# Fitting a minibinder to the helical face of bacterioferritin

This site on bacterioferritin, a bacterial iron-storage protein, mixes greasy side chains with lysines and glutamates along a helical surface. A binder has to cover the nonpolar parts without stripping water from charged groups and leaving them unpaired.

Target sequence: MSASLEPVTKASDELKSLLNAAIAREIQVSIQYMWQHVQVVGVKAYAVRDEFKKVAIEEMKHAETIAERLWYLGGTPTTKPAEIKVGTNLKEFLEFDAQAEVEAVEMYRKIIALATQEGDVTTAFIFKEILEDEEEHHDIFTTMLEEL

Starting design, a 94-residue minibinder: ETYGSVLWRFIFAFRRRVGDEGDDAKLAAQLAALAVNATFQENGDVTEEEVDRIVEENAEFGGGVSPDEVRQVKSDARDFLRDLRRLKRELEAQ

The structures and all effects on binding come from a structure prediction model, so treat them as plausible guesses, not measurements. Mutations are always in the binder, and each design is built on and compared with the incumbent, the best design so far.

## The pocket facing helix 1

The first design carries W8M in helix 1, and the predicted effect is strongly negative. The binder's Trp8 lies against target Ile23, Ala63, Glu64, Ala67, Trp71 and Pro77, and hydrogen-bonds to the backbone of Thr78. With methionine, the model cannot place the binder reliably. A flexible thioether probably cannot replace a flat ring bearing a hydrogen-bond donor.

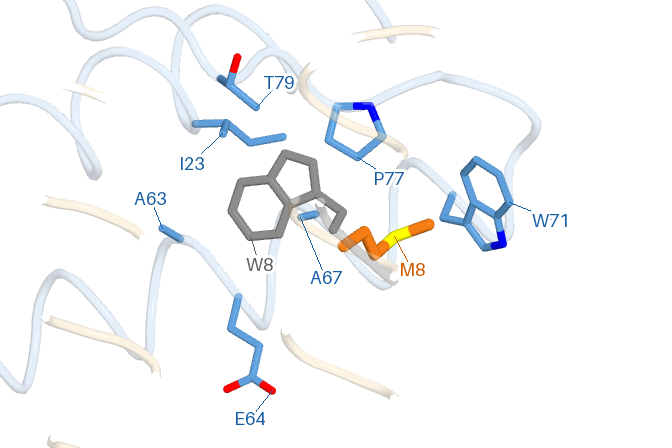
W8M near target Ile23, Ala67, Trp71 and Pro77, with the old side chain in gray, the new one in orange and target residues in blue. Only one of the repeated predictions is pictured each time, with dashes for its possible hydrogen bonds; some don't hold up in repeat predictions, and the text doesn't count them.

Pairing W8V with D24Y in helix 2 is predicted to be highly deleterious. Valine has neither the reach nor the donor of Trp8, and tyrosine lacks the charge that binder Asp24 uses to pair with target Lys53. No dependable binding mode emerges, and the blame cannot be divided between the mutations.

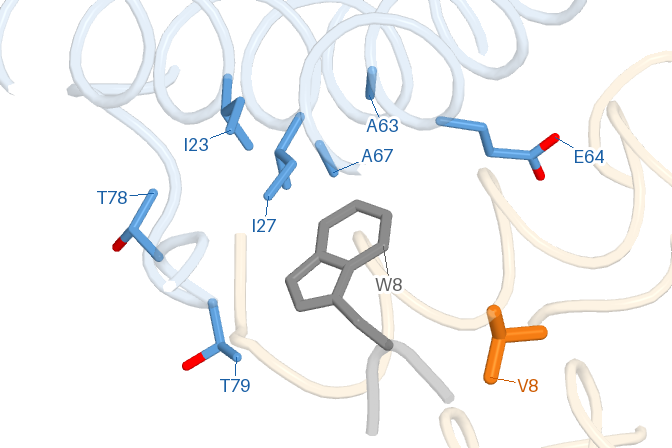
W8V, with the variant laid onto the earlier design's pose, beside target Ile23, Ala67 and Thr78.

## The end of helix 3 and the charged edges

With G62V, at the end of helix 3, the design is predicted to bind much more tightly. Glycine and valine make the same backbone hydrogen bond to target Lys53, so the contacts do not explain the gain. Replacing a very flexible residue may steady the local backbone. G62V is carried forward.

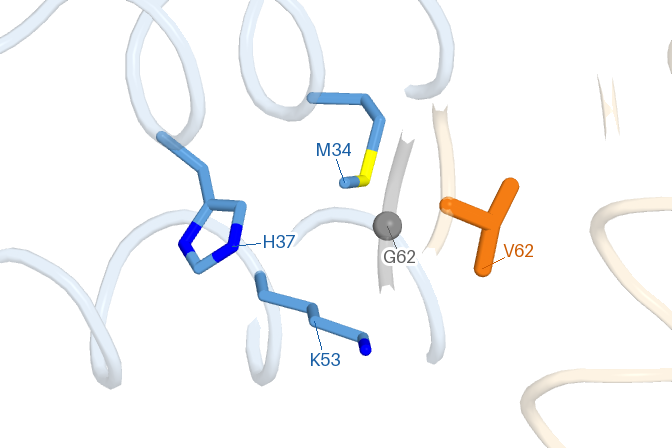
G62V beside target Met34, His37 and Lys53.

Next come R15L in helix 1 and G63D in the loop after helix 3, with a large negative predicted effect. Binder Arg15 forms salt bridges with target Glu64 and Glu68, whereas leucine merely rests against Glu64, a residue that binder Trp8 and Ile11 stop touching. The new Asp63 keeps the backbone bond to target Lys53 and adds a salt bridge to it, plus a hydrogen bond to His37. Losses around the glutamates may outweigh these additions, or the loop may need its glycine.

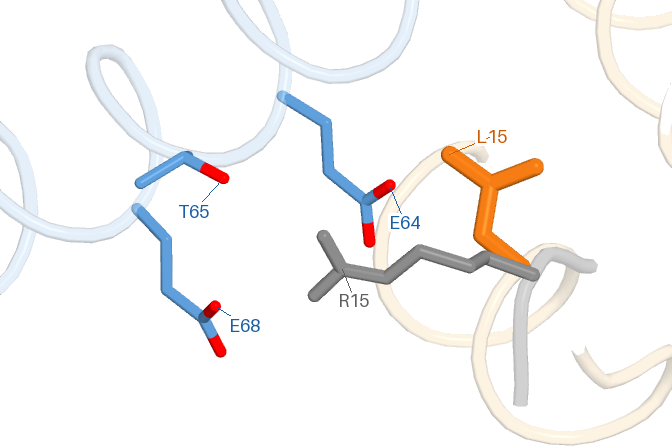
R15L facing target Glu64, Thr65 and Glu68.

## Helix 2 and the neighbouring nonpolar patches

The design combining D23V in helix 2 with F61I in helix 3 is predicted to bind far more weakly. Binder Asp23 touches target Ile57 and pairs with Lys61, while valine finds no lasting partner. Ile61 still covers target Met34, Trp35 and Val38, as phenylalanine does. Elsewhere, binder Trp8 and Ile11 lose target Glu64 and binder Lys26 loses Met60, although binder Gln30 and Asn37 pick up target Met60 and Thr79, respectively. The missing salt bridge is a reasonable suspect, but it is not tested alone.

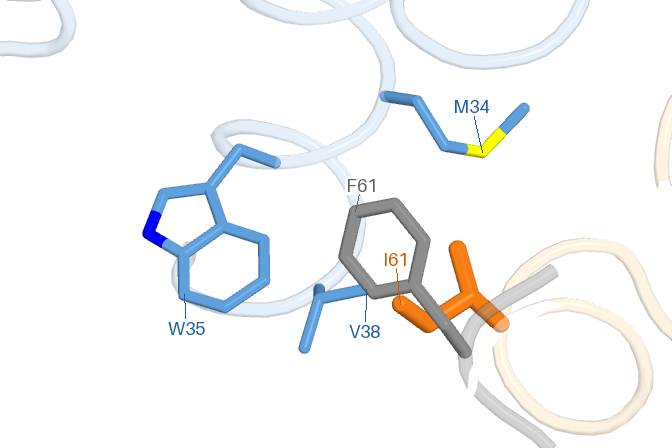
F61I against target Met34, Trp35 and Val38.

L27I in helix 2, together with F61Y, is predicted to be strongly deleterious. In the incumbent, Leu27 sits on target Met34 and Met60, and Phe61 shares Met34. The variant has no trustworthy docked structure. A branch close to the helix backbone or a hydroxyl on a greasy patch could each be responsible.

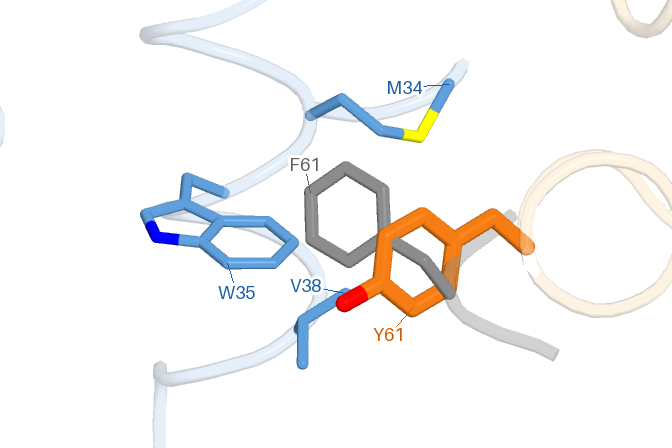
F61Y with target Met34, Trp35 and Val38.

For F12V in helix 1 plus L31F in helix 2, the predicted effect is again very negative. Binder Phe12 normally contacts target Ala67 and Glu68, and binder Leu31 meets target Ile31. The model settles on no convincing complex, so lost reach at position 12 and crowding at 31 remain conjectures.

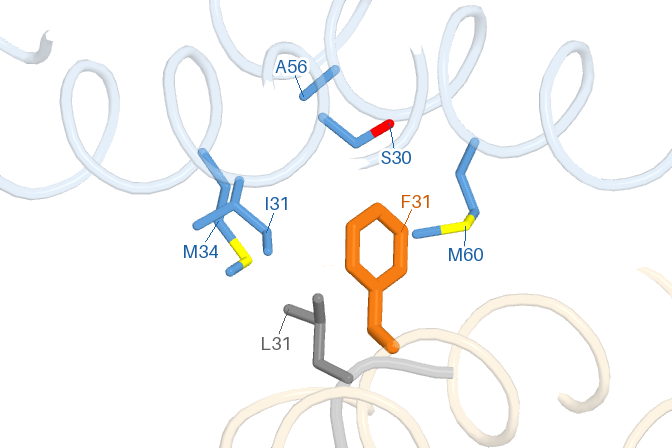
L31F among target Ser30, Ile31, Met34 and Met60.

## Around the target's Glu68 and Met60

Combining F12R with K26Y in helix 2 is predicted to be beneficial. Arg12 keeps the contact with target Glu68 and adds a salt bridge, while binder Arg15 gives up its own bridge to that glutamate. Where Lys26 only leans on target Met60, Tyr26 hydrogen-bonds to the Met60 backbone and to Glu64, and lies against Lys61. New contacts also join binder Thr2, Trp8 and Arg15 to target Thr76, Ile27 and Lys61, respectively. Both new side chains seem suited to a partly polar surface, and neither can claim sole credit. Both enter the incumbent.

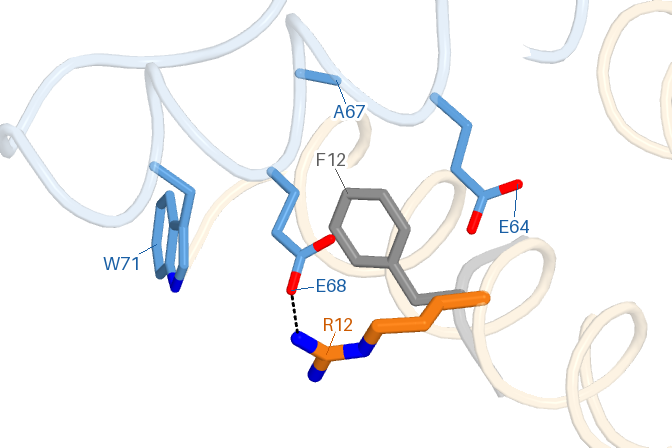
F12R near target Glu64, Ala67, Glu68 and Trp71.

L34F, further along helix 2, gives a design predicted to bind more weakly. The ring retains leucine's contacts with target Ile27 and Thr79 and also reaches Met60, but the hydrogen bond from binder Asn37 to target Thr79 disappears. The extra bulk may nudge that polar pair apart, so an added contact is no guarantee of a better fit. Leu34 stays.

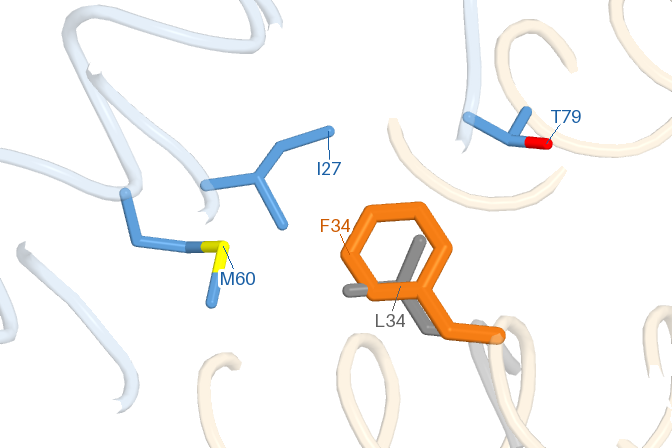
L34F beside target Ile27, Met60 and Thr79.

The predicted effect of Q30A, one turn back on the same helix, is positive. Alanine touches target Met60 just as glutamine does, but now binder Trp8 and Leu34 reach Met60 too, and binder Arg12 meets target Glu64. A small, helix-favoring residue plausibly lets its neighbours settle closer. Q30A is kept.

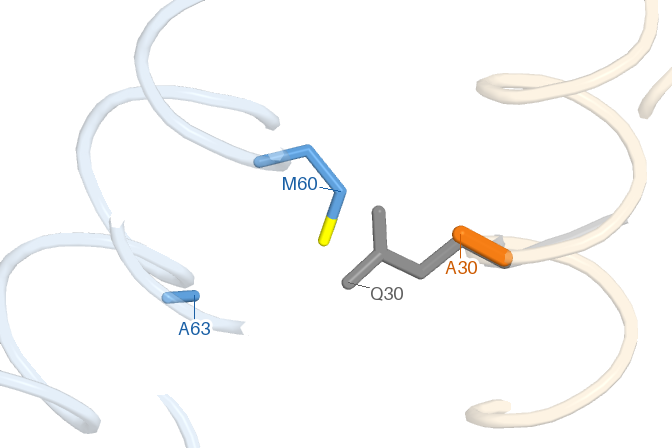
Q30A next to target Met60 and Ala63.

## The glutamate pair and the Trp35 patch

R12N and R15H together are predicted to be neutral. The two binder arginines form salt bridges with target Glu68 and Glu64, respectively. Asn12 and His15 instead both hydrogen-bond to Glu64, with the histidine also resting on target Lys61 and Glu64. Removing Arg15's positive charge from beside Lys61 may help offset the lost bridges. The incumbent is unchanged.

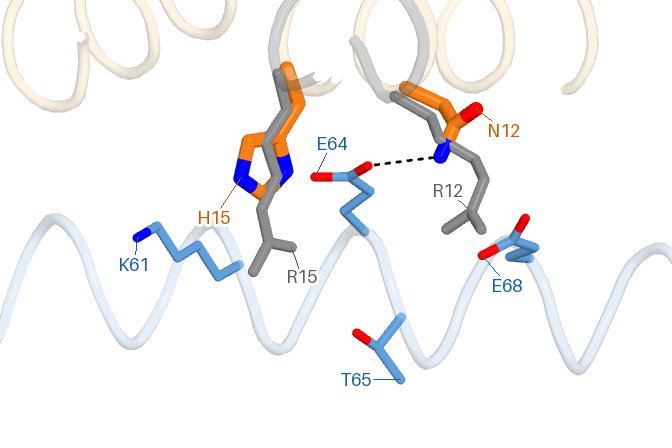
R12N and R15H opposite target Lys61, Glu64 and Glu68.

With F61L, the binder is predicted to bind about as tightly as before, and the mutation is not adopted. Leucine covers the same target trio of Met34, Trp35 and Val38. Binder Val62 gains a contact with Met34, while binder Leu31 loses target Ile31. This patch apparently does not require an aromatic ring.

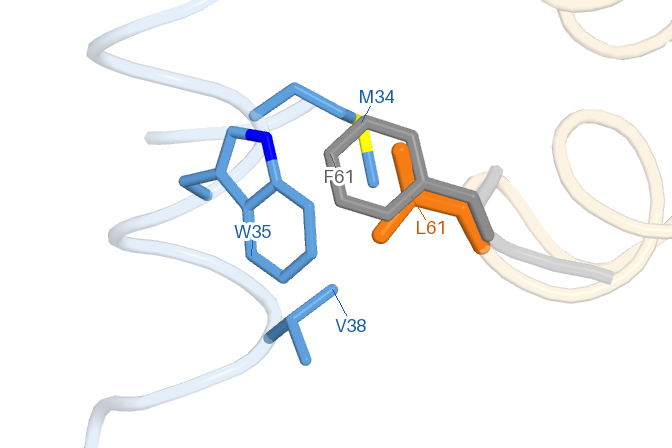
F61L against target Met34, Trp35 and Val38.

R12K has essentially no predicted effect. Lysine reproduces arginine's contacts with target Glu64 and Glu68, including the salt bridge to the latter, suggesting that either long cation serves. Arg12 remains.

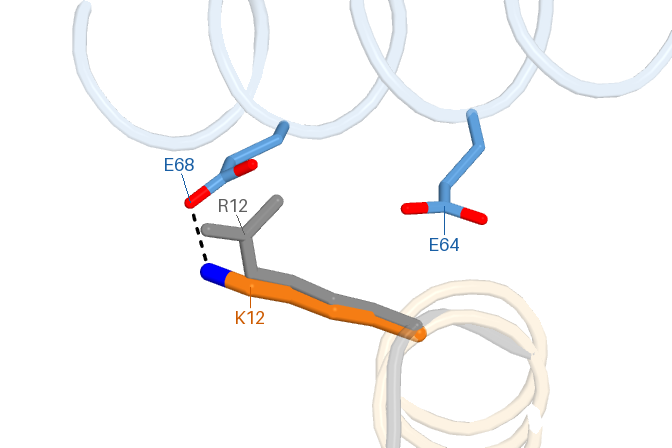
R12K facing target Glu64 and Glu68.

## The nonpolar core and its margins

W8Y is predicted to be neutral, leaving tryptophan in place. Tyrosine gives up contacts with target Ile23, Ile27, Met60, Ala63 and Glu64, but retains Ala67, Pro77 and the hydrogen bond to the Thr78 backbone. Set beside the methionine design, this suggests that a ring with a donor matters more than filling the whole pocket, though the two are tested on different incumbents.

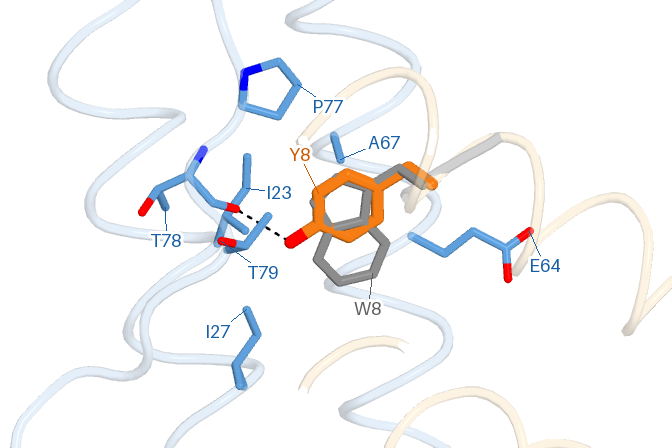
W8Y among target Ile23, Ala67, Pro77 and Thr78.

The L27F design is predicted to bind neither more tightly nor more weakly to any clear degree. Phenylalanine adds target Ser30 and Ala56 to leucine's partners Met34, Ile57 and Met60, while binder Leu34 loses Met60. Gain and loss may cancel, and the incumbent keeps Leu27.

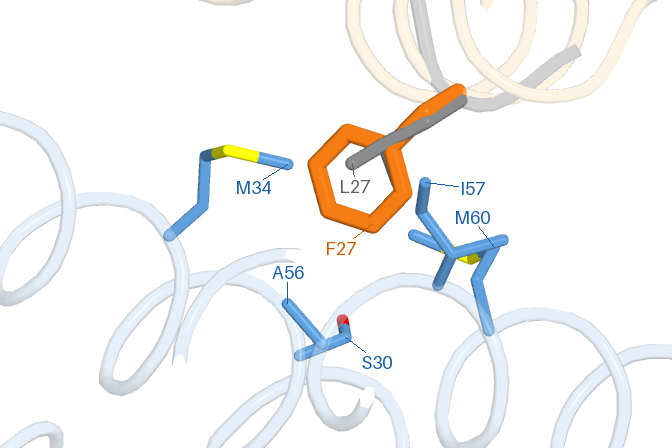
L27F near target Ser30, Met34, Ala56, Ile57 and Met60.

For F61Q, the predicted effect is negligible. Glutamine still lies against target Trp35 and Val38 but lets go of Met34, and binder Leu31 and Leu34 lose target Ile31 and Thr79, respectively. Position 61 seems to tolerate even a polar side chain, although Phe61 is retained.

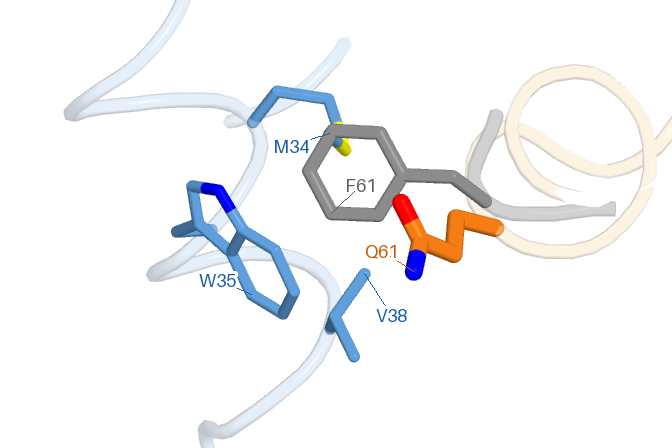
F61Q beside target Met34, Trp35 and Val38.

I11A, in helix 1, is also predicted to be neutral and is not carried forward. Isoleucine rests against target Glu64, which alanine hardly reaches. That contact between a hydrocarbon and a charged side chain probably contributes little.

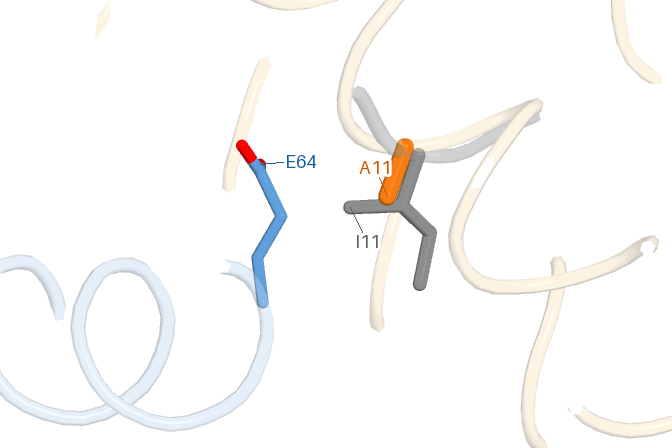
I11A next to target Glu64.

## The interface as a whole

The best design of the series carries G62V, F12R, K26Y and Q30A. It is predicted to bind much more tightly than the start, and its interface is modelled with confidence.

Final sequence: ETYGSVLWRFIRAFRRRVGDEGDDAYLAAALAALAVNATFQENGDVTEEEVDRIVEENAEFVGGVSPDEVRQVKSDARDFLRDLRRLKRELEAQ

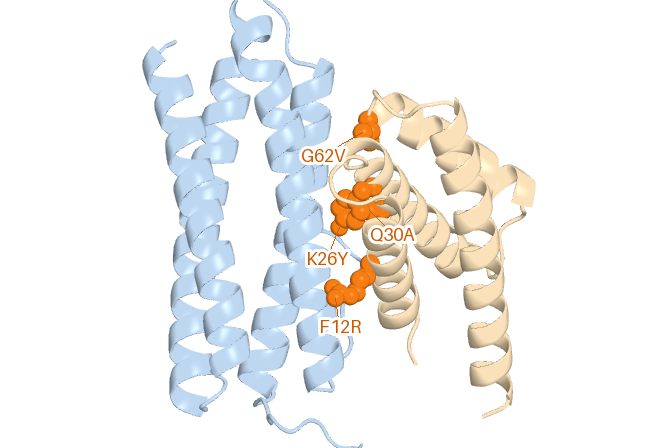
The whole final complex, with the target pale blue, the binder pale orange and the side chains that differ from the start as orange spheres.

The predictions favor an aromatic hydrogen-bond donor, tryptophan or tyrosine, at binder position 8, reaching the target's Thr78 backbone. Around target Met60 they favor a graded fit from helix 2: leucine or phenylalanine at 27, a small alanine at 30, and leucine over phenylalanine at 34. Valine is strongly preferred to glycine at binder position 62, for reasons the contacts leave open.

At the charged edges, the favored designs offer target Glu64 and Glu68 cations or hydrogen-bond donors from positions 12, 15 and 26, and keep binder Asp23 and Asp24 opposite target Lys61 and Lys53. Binder position 11 accepts alanine, and 61 accepts leucine or glutamine.

The clearest things to avoid are methionine at 8, phenylalanine at 34 and glycine at 62. The predictions also disfavor every design that trades a salt-bridging residue at 15, 23 or 24 for a hydrophobic or aromatic one, as well as L27I with F61Y and F12V with L31F, but those warnings all rest on paired mutations.